Interviewer: The target is bacterial thioredoxin, with this sequence: MAENIVVLSDANFDNEVGQSDLPVLVDFWAPWCGPCLMVAPVVEKLAEEYKGKCKFGKLNVDENPVTAGRFGIRSIPTLILFKDGQIVDKVIGAVPKETIEEMIKKAL

The starting minibinder is: GKYSREELSRRFLRYVRERGLPIPDSEFDYERIAENLPEAIEEERQYIAAYEALLASGKLSPKERRDYERALQVHRAMLDFLREVAAQ

Predicted complex (target, then binder):
Amino acid sequence: MAENIVVLSDANFDNEVGQSDLPVLVDFWAPWCGPCLMVAPVVEKLAEEYKGKCKFGKLNVDENPVTAGRFGIRSIPTLILFKDGQIVDKVIGAVPKETIEEMIKKAL
Amino acid sequence: GKYSREELSRRFLRYVRERGLPIPDSEFDYERIAENLPEAIEEERQYIAAYEALLASGKLSPKERRDYERALQVHRAMLDFLREVAAQ
């Protein structure tokens, strides 16, 4: 159960990410993306481990082209860490859990 | 590697077109595929298994099911294609 993973959209992105009191890790993905399916359970595990310390969102790039375009998403999966409404780190590709965890820890 | 990313992309698009399969929505990482074909084949097998598990779960909306079925079809085609490339 991924209770602190927010389904992000073009309509709610600024509210959920821009106004968050916590760092927000955003998983940019699409159903056609095989590597995205490999990353999804890792993100779910981290969302449980960092509950209350980091907020997690996922954004389907096919359904939300405005936000995907705004951040120049050219390949997926892409993980972007936001803090105080600003990008603080970005990782492209299906990276290991440790890489994502290091990314999160830097923003705590 | 043995193949350029552009050559593999072109050959795969022709492969799917000739077989009446869906034109892929995604851009496969042809550079990575060209660098290590055996690894790419194994990765496709893993993706196919994940899609099959999602489709078997019984928890998908009709739209999610259509999206994953289309994705599975394309990934199966990529696996078959890569095996043909490997056999050359």

All structures and changes in binding discussed here are computed, not measured.

What happens with p.Tyr47Phe + p.Ala50Gly, in the binder's third helix?

Designer: Predicted affinity decreases. In the starting design, our template, Tyr47 rests against target Gly34, Pro35 and Met38, while Ala50 grazes target Leu37 and Met38. The variant cannot be placed reliably. The lost hydroxyl or a helix loosened by glycine could be responsible, but the two are not separated.

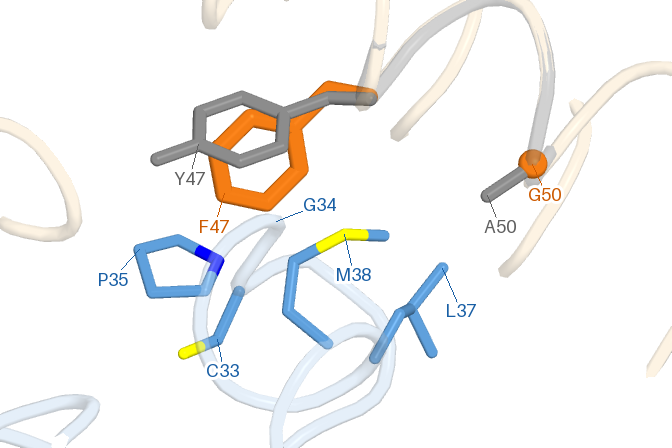
Binder p.Tyr47Phe + p.Ala50Gly is overlaid on the template's pose, with old side chains gray, new ones orange, and target Cys33, Gly34, Pro35, Leu37 and Met38 blue. The close-ups each come from a single predicted structure, whose polar contacts are dashed; the text goes by what most predictions agree on, which may be fewer bonds.

Interviewer: What about p.Lys63Arg, in the fourth helix?

Designer: It lowers predicted affinity. The binder's Lys63 forms a salt bridge with the target's Glu63. Arginine keeps the positive charge, yet no dependable complex emerges, so the shape of the charged group may matter too.

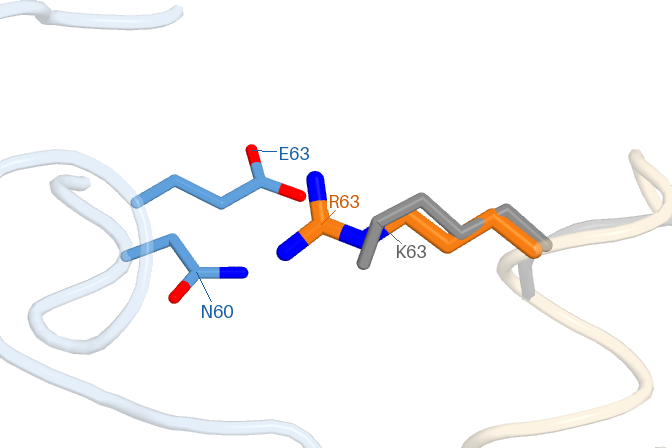
Binder p.Lys63Arg is laid onto the template's pose near target Asn60 and Glu63.

Interviewer: And p.Ala50Phe?

Designer: Predicted affinity drops sharply. Alanine only brushes target Leu37 and Met38, and with phenylalanine the binder's position becomes uncertain. A large, rigid ring probably has too little room here.

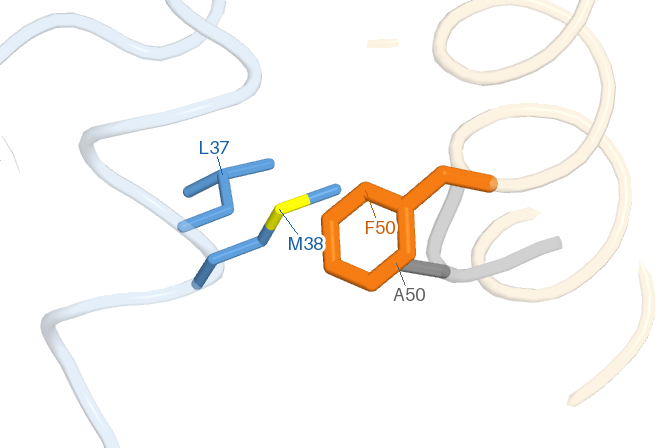
Binder p.Ala50Phe appears beside target Leu37 and Met38.

Interviewer: How does p.Tyr51Val fare, one residue along?

Designer: There is a decrease in predicted affinity. Tyr51 hydrogen-bonds to the target backbone at Pro31, Trp32, Cys33 and Gly34, and lies against Gly34 and Leu37. Valine yields no trustworthy arrangement. It is short and branches close to the backbone, so it may both reach poorly and suit the helix less.

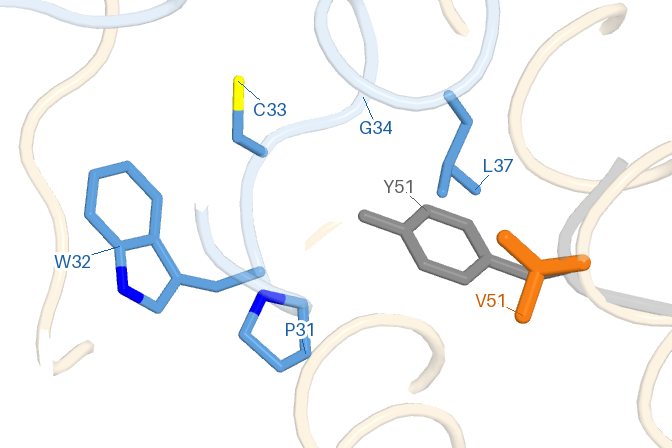
Binder p.Tyr51Val is superimposed on the template's pose, with target Pro31 through Gly34 and Leu37.

Interviewer: What does p.Tyr68Phe do in the fourth helix?

Designer: It greatly decreases predicted affinity. Tyr68 sits against target Pro31, a common pairing of an aromatic ring with proline. Removing just the hydroxyl leaves the binding mode unresolved, which that contact alone does not explain.

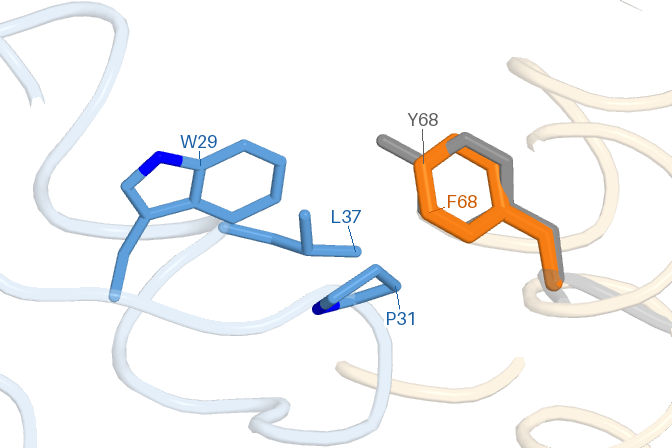
Binder p.Tyr68Phe is overlaid on the template's pose beside target Trp29, Pro31 and Leu37.

Interviewer: What follows from p.Tyr47Ser?

Designer: A large loss of predicted affinity. Tyrosine covers the nonpolar patch of target Gly34, Pro35 and Met38, whereas the serine variant finds no convincing fit. A small polar side chain presumably cannot cover that surface.

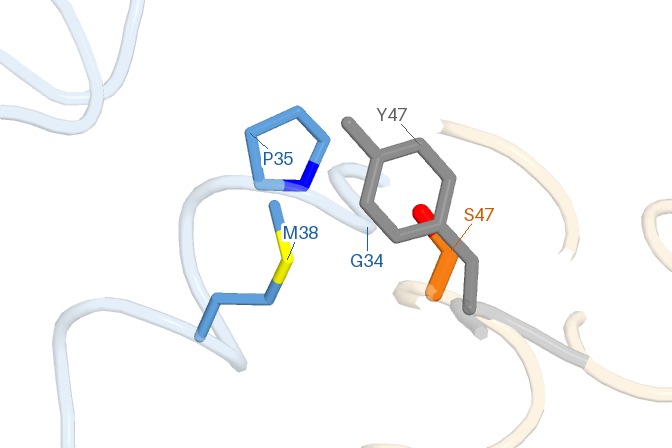
Binder p.Tyr47Ser is shown with target Gly34, Pro35 and Met38.

Interviewer: And p.Ala50Lys + p.Tyr51Glu?

Designer: Predicted affinity goes down, so the starting design remains the template. Both original residues face target Leu37, and the variant has no reliable placement. Charges may be unwelcome beside this hydrophobic surface, though neither replacement can be blamed individually.

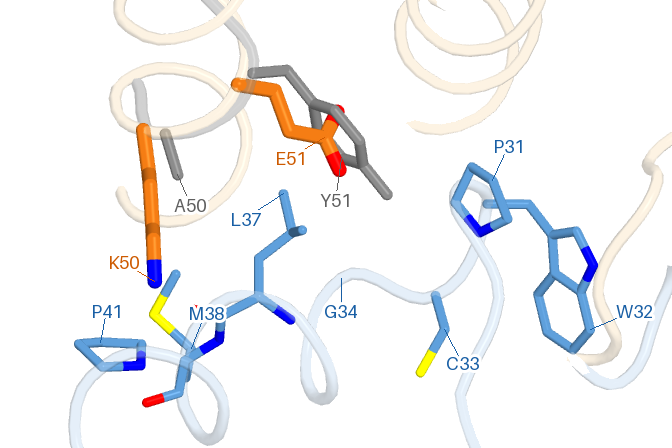
Binder p.Ala50Lys + p.Tyr51Glu is laid onto the template's pose near target Pro31 through Gly34, Leu37, Met38 and Pro41.

Interviewer: What comes of p.Leu21Ile + p.Val74Leu, in a loop and the fourth helix respectively?

Designer: Predicted affinity increases, and this variant becomes the template. Neither position touches the target consistently, before or after, so direct contacts do not explain the gain. The binder does shift on the target, perhaps because these hydrophobic replacements adjust its internal packing. Their separate contributions are unknown.

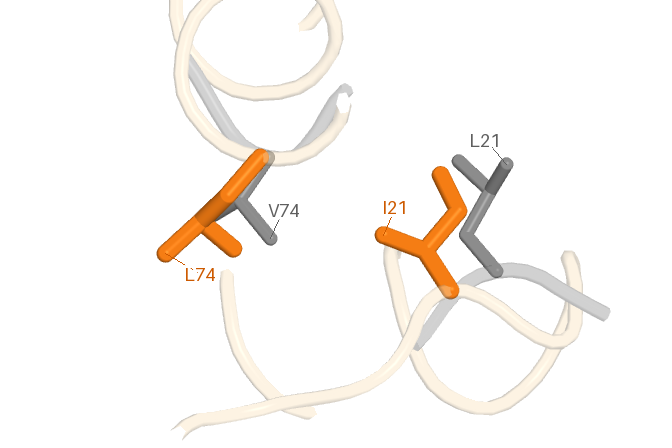
Binder p.Leu21Ile + p.Val74Leu is shown with no target residue near enough to draw.

Interviewer: How about p.Tyr68Trp on this template?

Designer: Predicted affinity falls steeply. Tyrosine's contact with target Pro31 gives way to an uncertain complex. Since both the larger tryptophan and the smaller phenylalanine do badly, the site seems to need tyrosine's particular shape or hydroxyl.

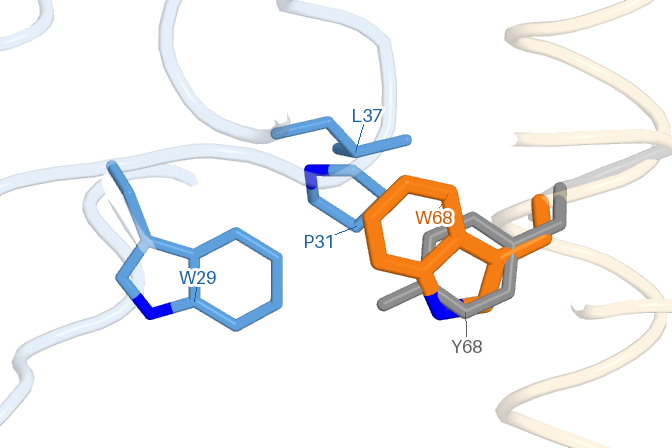
Binder p.Tyr68Trp is superimposed on the template's pose near target Trp29, Pro31 and Leu37.

Interviewer: What is the effect of p.Asp25Pro, in the binder's loop?

Designer: It raises predicted affinity and joins the template. Aspartate makes no lasting contact, but proline settles against target Trp32. Its nonpolar ring suits the broad indole surface, and its restricted backbone may also steady the loop.

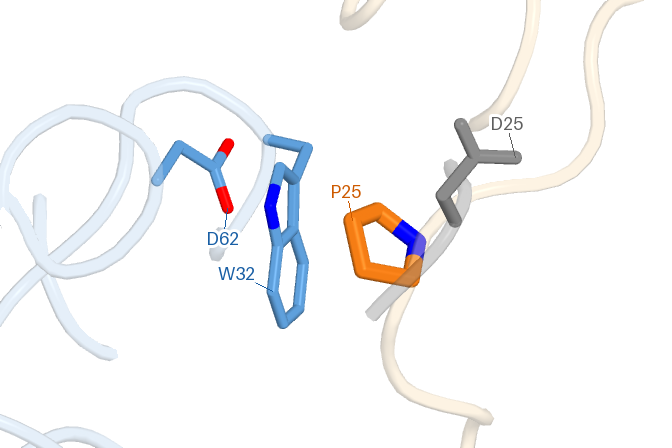
Binder p.Asp25Pro appears with target Trp32 and Asp62.

Interviewer: And p.Ala50Leu?

Designer: This decreases predicted affinity. Leucine presses against target Leu37, which alanine only skims, and binder Tyr51 gains packing against target Trp32. However, binder Leu54 loses its own contact with Leu37. The larger side chain may simply displace a useful neighbor, so Ala50 stays.

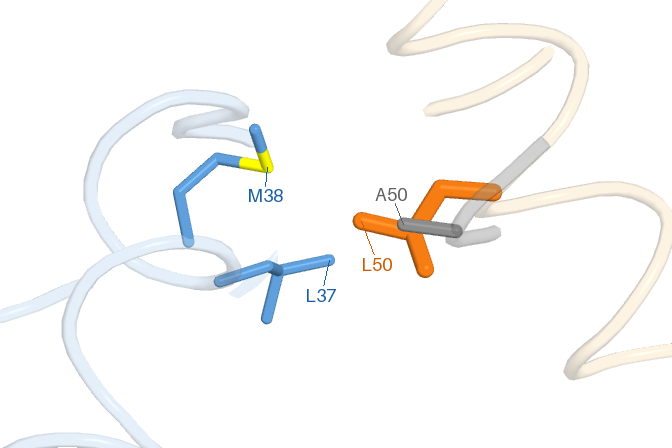
Binder p.Ala50Leu is shown beside target Leu37 and Met38.

Interviewer: What happens with p.Tyr51Leu?

Designer: Predicted affinity is essentially unchanged, and the template keeps tyrosine. Leucine retains the contact with target Leu37 but gives up the packing on Gly34 and the backbone hydrogen bonds to Pro31, Trp32 and Gly34. Elsewhere, binder Tyr68 gains target Trp29, while binder Pro24 and Leu54 lose target Trp32 and Leu37 respectively. This suggests that the hydrogen bonds are dispensable when a suitable hydrophobic side chain reaches Leu37 and the interface can adjust.

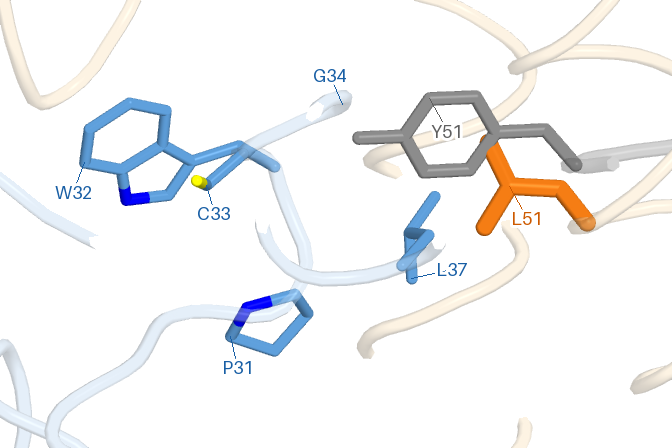
Binder p.Tyr51Leu appears with target Pro31 through Gly34 and Leu37.

Interviewer: What about p.Ser26Met + p.Tyr51Val?

Designer: Together they decrease predicted affinity markedly. In the template, loop residue Ser26 lightly touches target Trp32, and Tyr51 engages the target backbone and Leu37. The variant's position cannot be assigned with confidence. Valine alone is unfavorable in the starting design, making it a plausible contributor, but methionine's share is unknown.

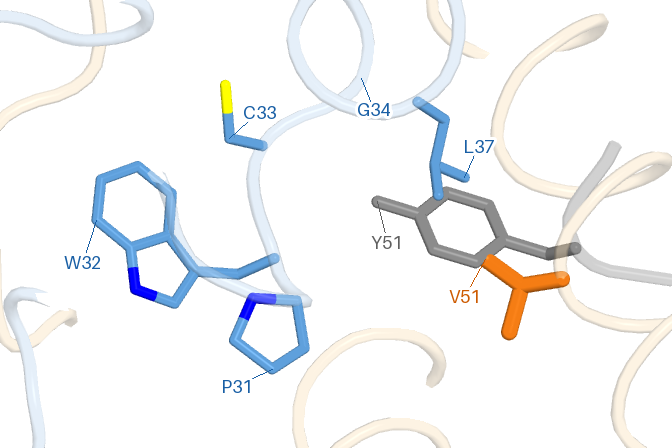
The binder's p.Tyr51Val replacement is shown with target Pro31 through Gly34 and Leu37.

Interviewer: How does p.His75Glu fare in the fourth helix?

Designer: Predicted affinity is much lower. His75 hydrogen-bonds to the backbone of target Trp32, and glutamate leaves no well-defined complex. Histidine can donate a hydrogen bond, which charged glutamate cannot, so a lost donor or the added charge may be the cause.

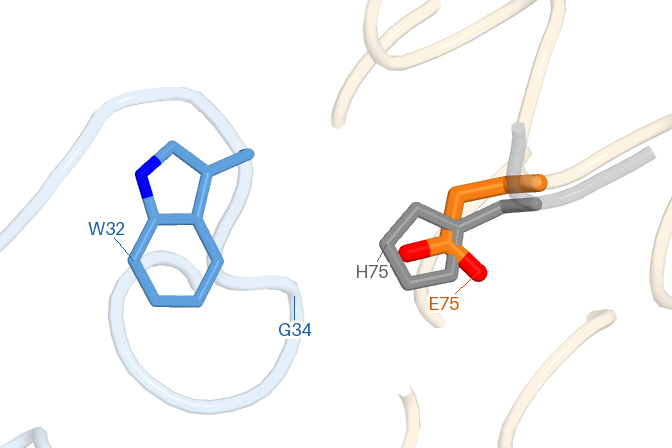
Binder p.His75Glu is drawn near target Trp32 and Gly34.

Interviewer: And p.Glu27Ala, in the loop?

Designer: Predicted affinity rises, and the replacement is carried into the template. Glutamate has no persistent partner on the target, whereas alanine tucks against target Trp32. A methyl group probably suits that aromatic surface better than a flexible, charged side chain that prefers water.

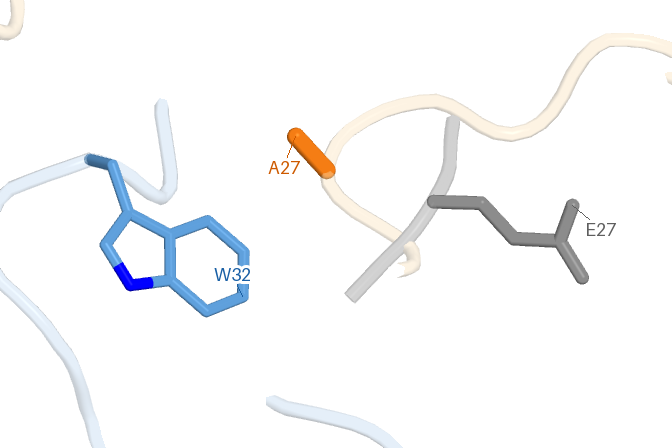
Binder p.Glu27Ala is shown beside target Trp32.

Interviewer: What does p.Tyr51His + p.Glu64Asp do?

Designer: It brings a large decrease in predicted affinity. Histidine keeps the backbone hydrogen bond to target Pro31 and the contact with Leu37, but loses the bond to Trp32 and the packing against Gly34. Binder position 64, in the fourth helix, makes no stable contact either way. Since leucine manages without those interactions, histidine's polarity may matter more, though an effect of Asp64 cannot be excluded.

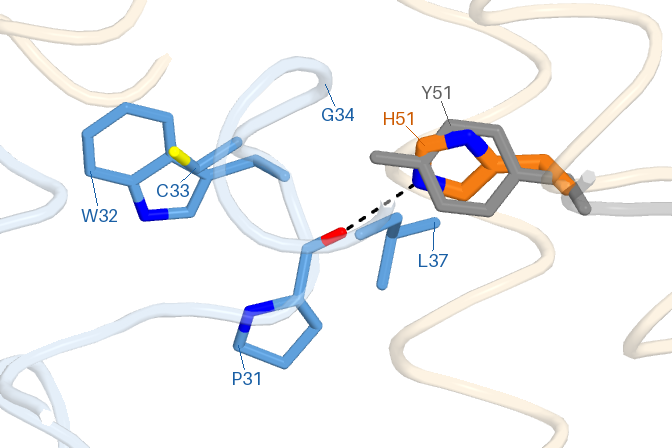
The binder's p.Tyr51His replacement appears with target Pro31 through Gly34 and Leu37.

Interviewer: What about p.Tyr51Val alone, on the present template?

Designer: Predicted affinity decreases substantially. Tyrosine here bonds to the backbone of target Pro31 and Trp32 and leans on Gly34 and Leu37, while valine again gives no credible placement. The contrast with leucine suggests that hydrophobicity is insufficient without suitable length and shape.

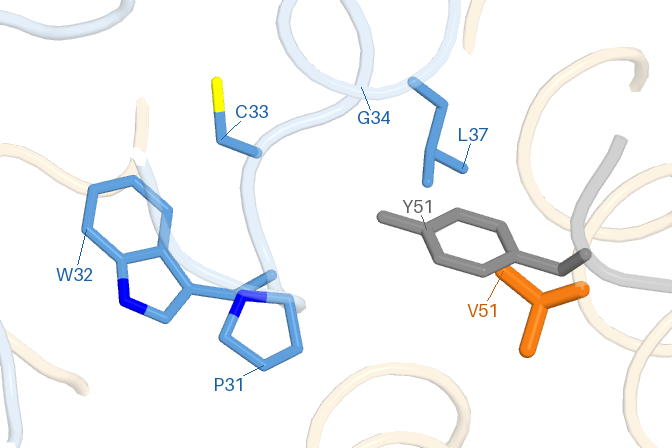
Binder p.Tyr51Val is drawn beside target Pro31 through Gly34 and Leu37.

Interviewer: And p.Tyr68Glu?

Designer: Predicted affinity falls far below the template's. The ring that meets target Pro31 is gone, and the binding mode is unclear. A carboxylate is probably a poor partner for proline, consistent with a specific preference for tyrosine here.

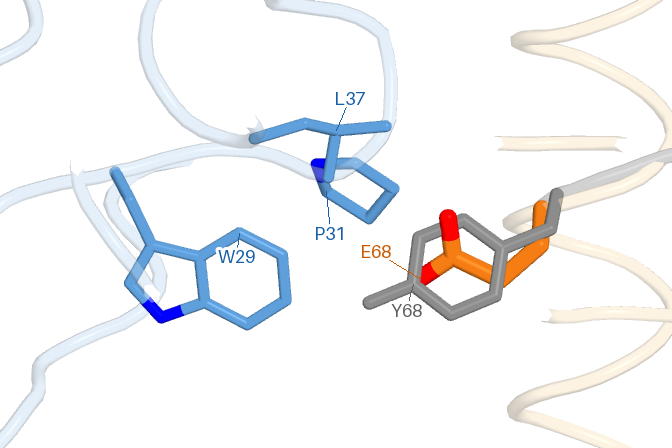
Binder p.Tyr68Glu is overlaid on the template's pose with target Trp29, Pro31 and Leu37.

Interviewer: Which design comes out best overall?

Designer: The one carrying p.Leu21Ile + p.Asp25Pro + p.Glu27Ala + p.Val74Leu. Its predicted affinity is far higher than the starting design's, and its interface is modelled with confidence. Its sequence is: GKYSREELSRRFLRYVRERGIPIPPSAFDYERIAENLPEAIEEERQYIAAYEALLASGKLSPKERRDYERALQLHRAMLDFLREVAAQ

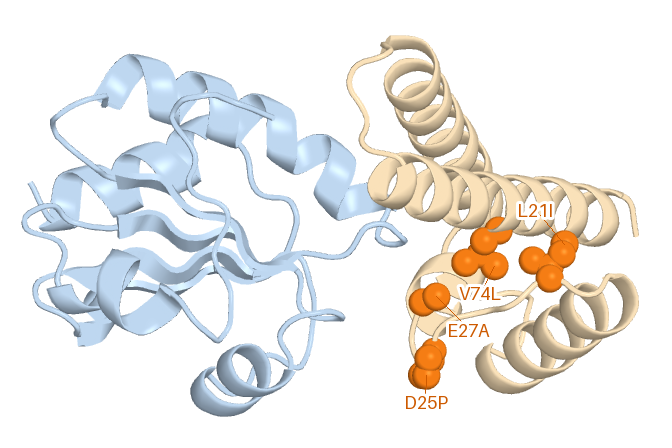
The final complex shows the target in pale blue and the binder in pale orange, with side chains that differ from the start as orange spheres.

Interviewer: What does this target want from a binder?

Designer: The predictions favor close coverage of the target from Pro31 to Met38. On the binder's third helix, Tyr47 covers target Gly34, Pro35 and Met38, while Ala50, Tyr51 and Leu54 gather around target Leu37. Position 50 does best as alanine, and position 51 accepts tyrosine or leucine.

On the fourth helix, they favor keeping Tyr68 against target Pro31, His75 bonded to the backbone of target Trp32, and Lys63 paired with target Glu63. Binder Ala71 also meets target Trp32, and binder Asp67 meets target Pro31 while lying near the like charge of Glu63, but no variant tests either position.

In the binder's loop, compact nonpolar residues are favored over acidic ones at positions 25 and 27. In the final model it is Pro24 and Ala27 that touch target Trp32, so Pro25 may help mainly by shaping the loop. Binder Ile21 and Leu74 are favored as a pair, without steady target contact.

The predictions argue against bulk at binder position 50, valine at 51, serine at 47 and glutamate at 68 or 75. They also caution against assuming that similar residues are interchangeable, since arginine at 63 and either phenylalanine or tryptophan at 68 all decrease predicted affinity.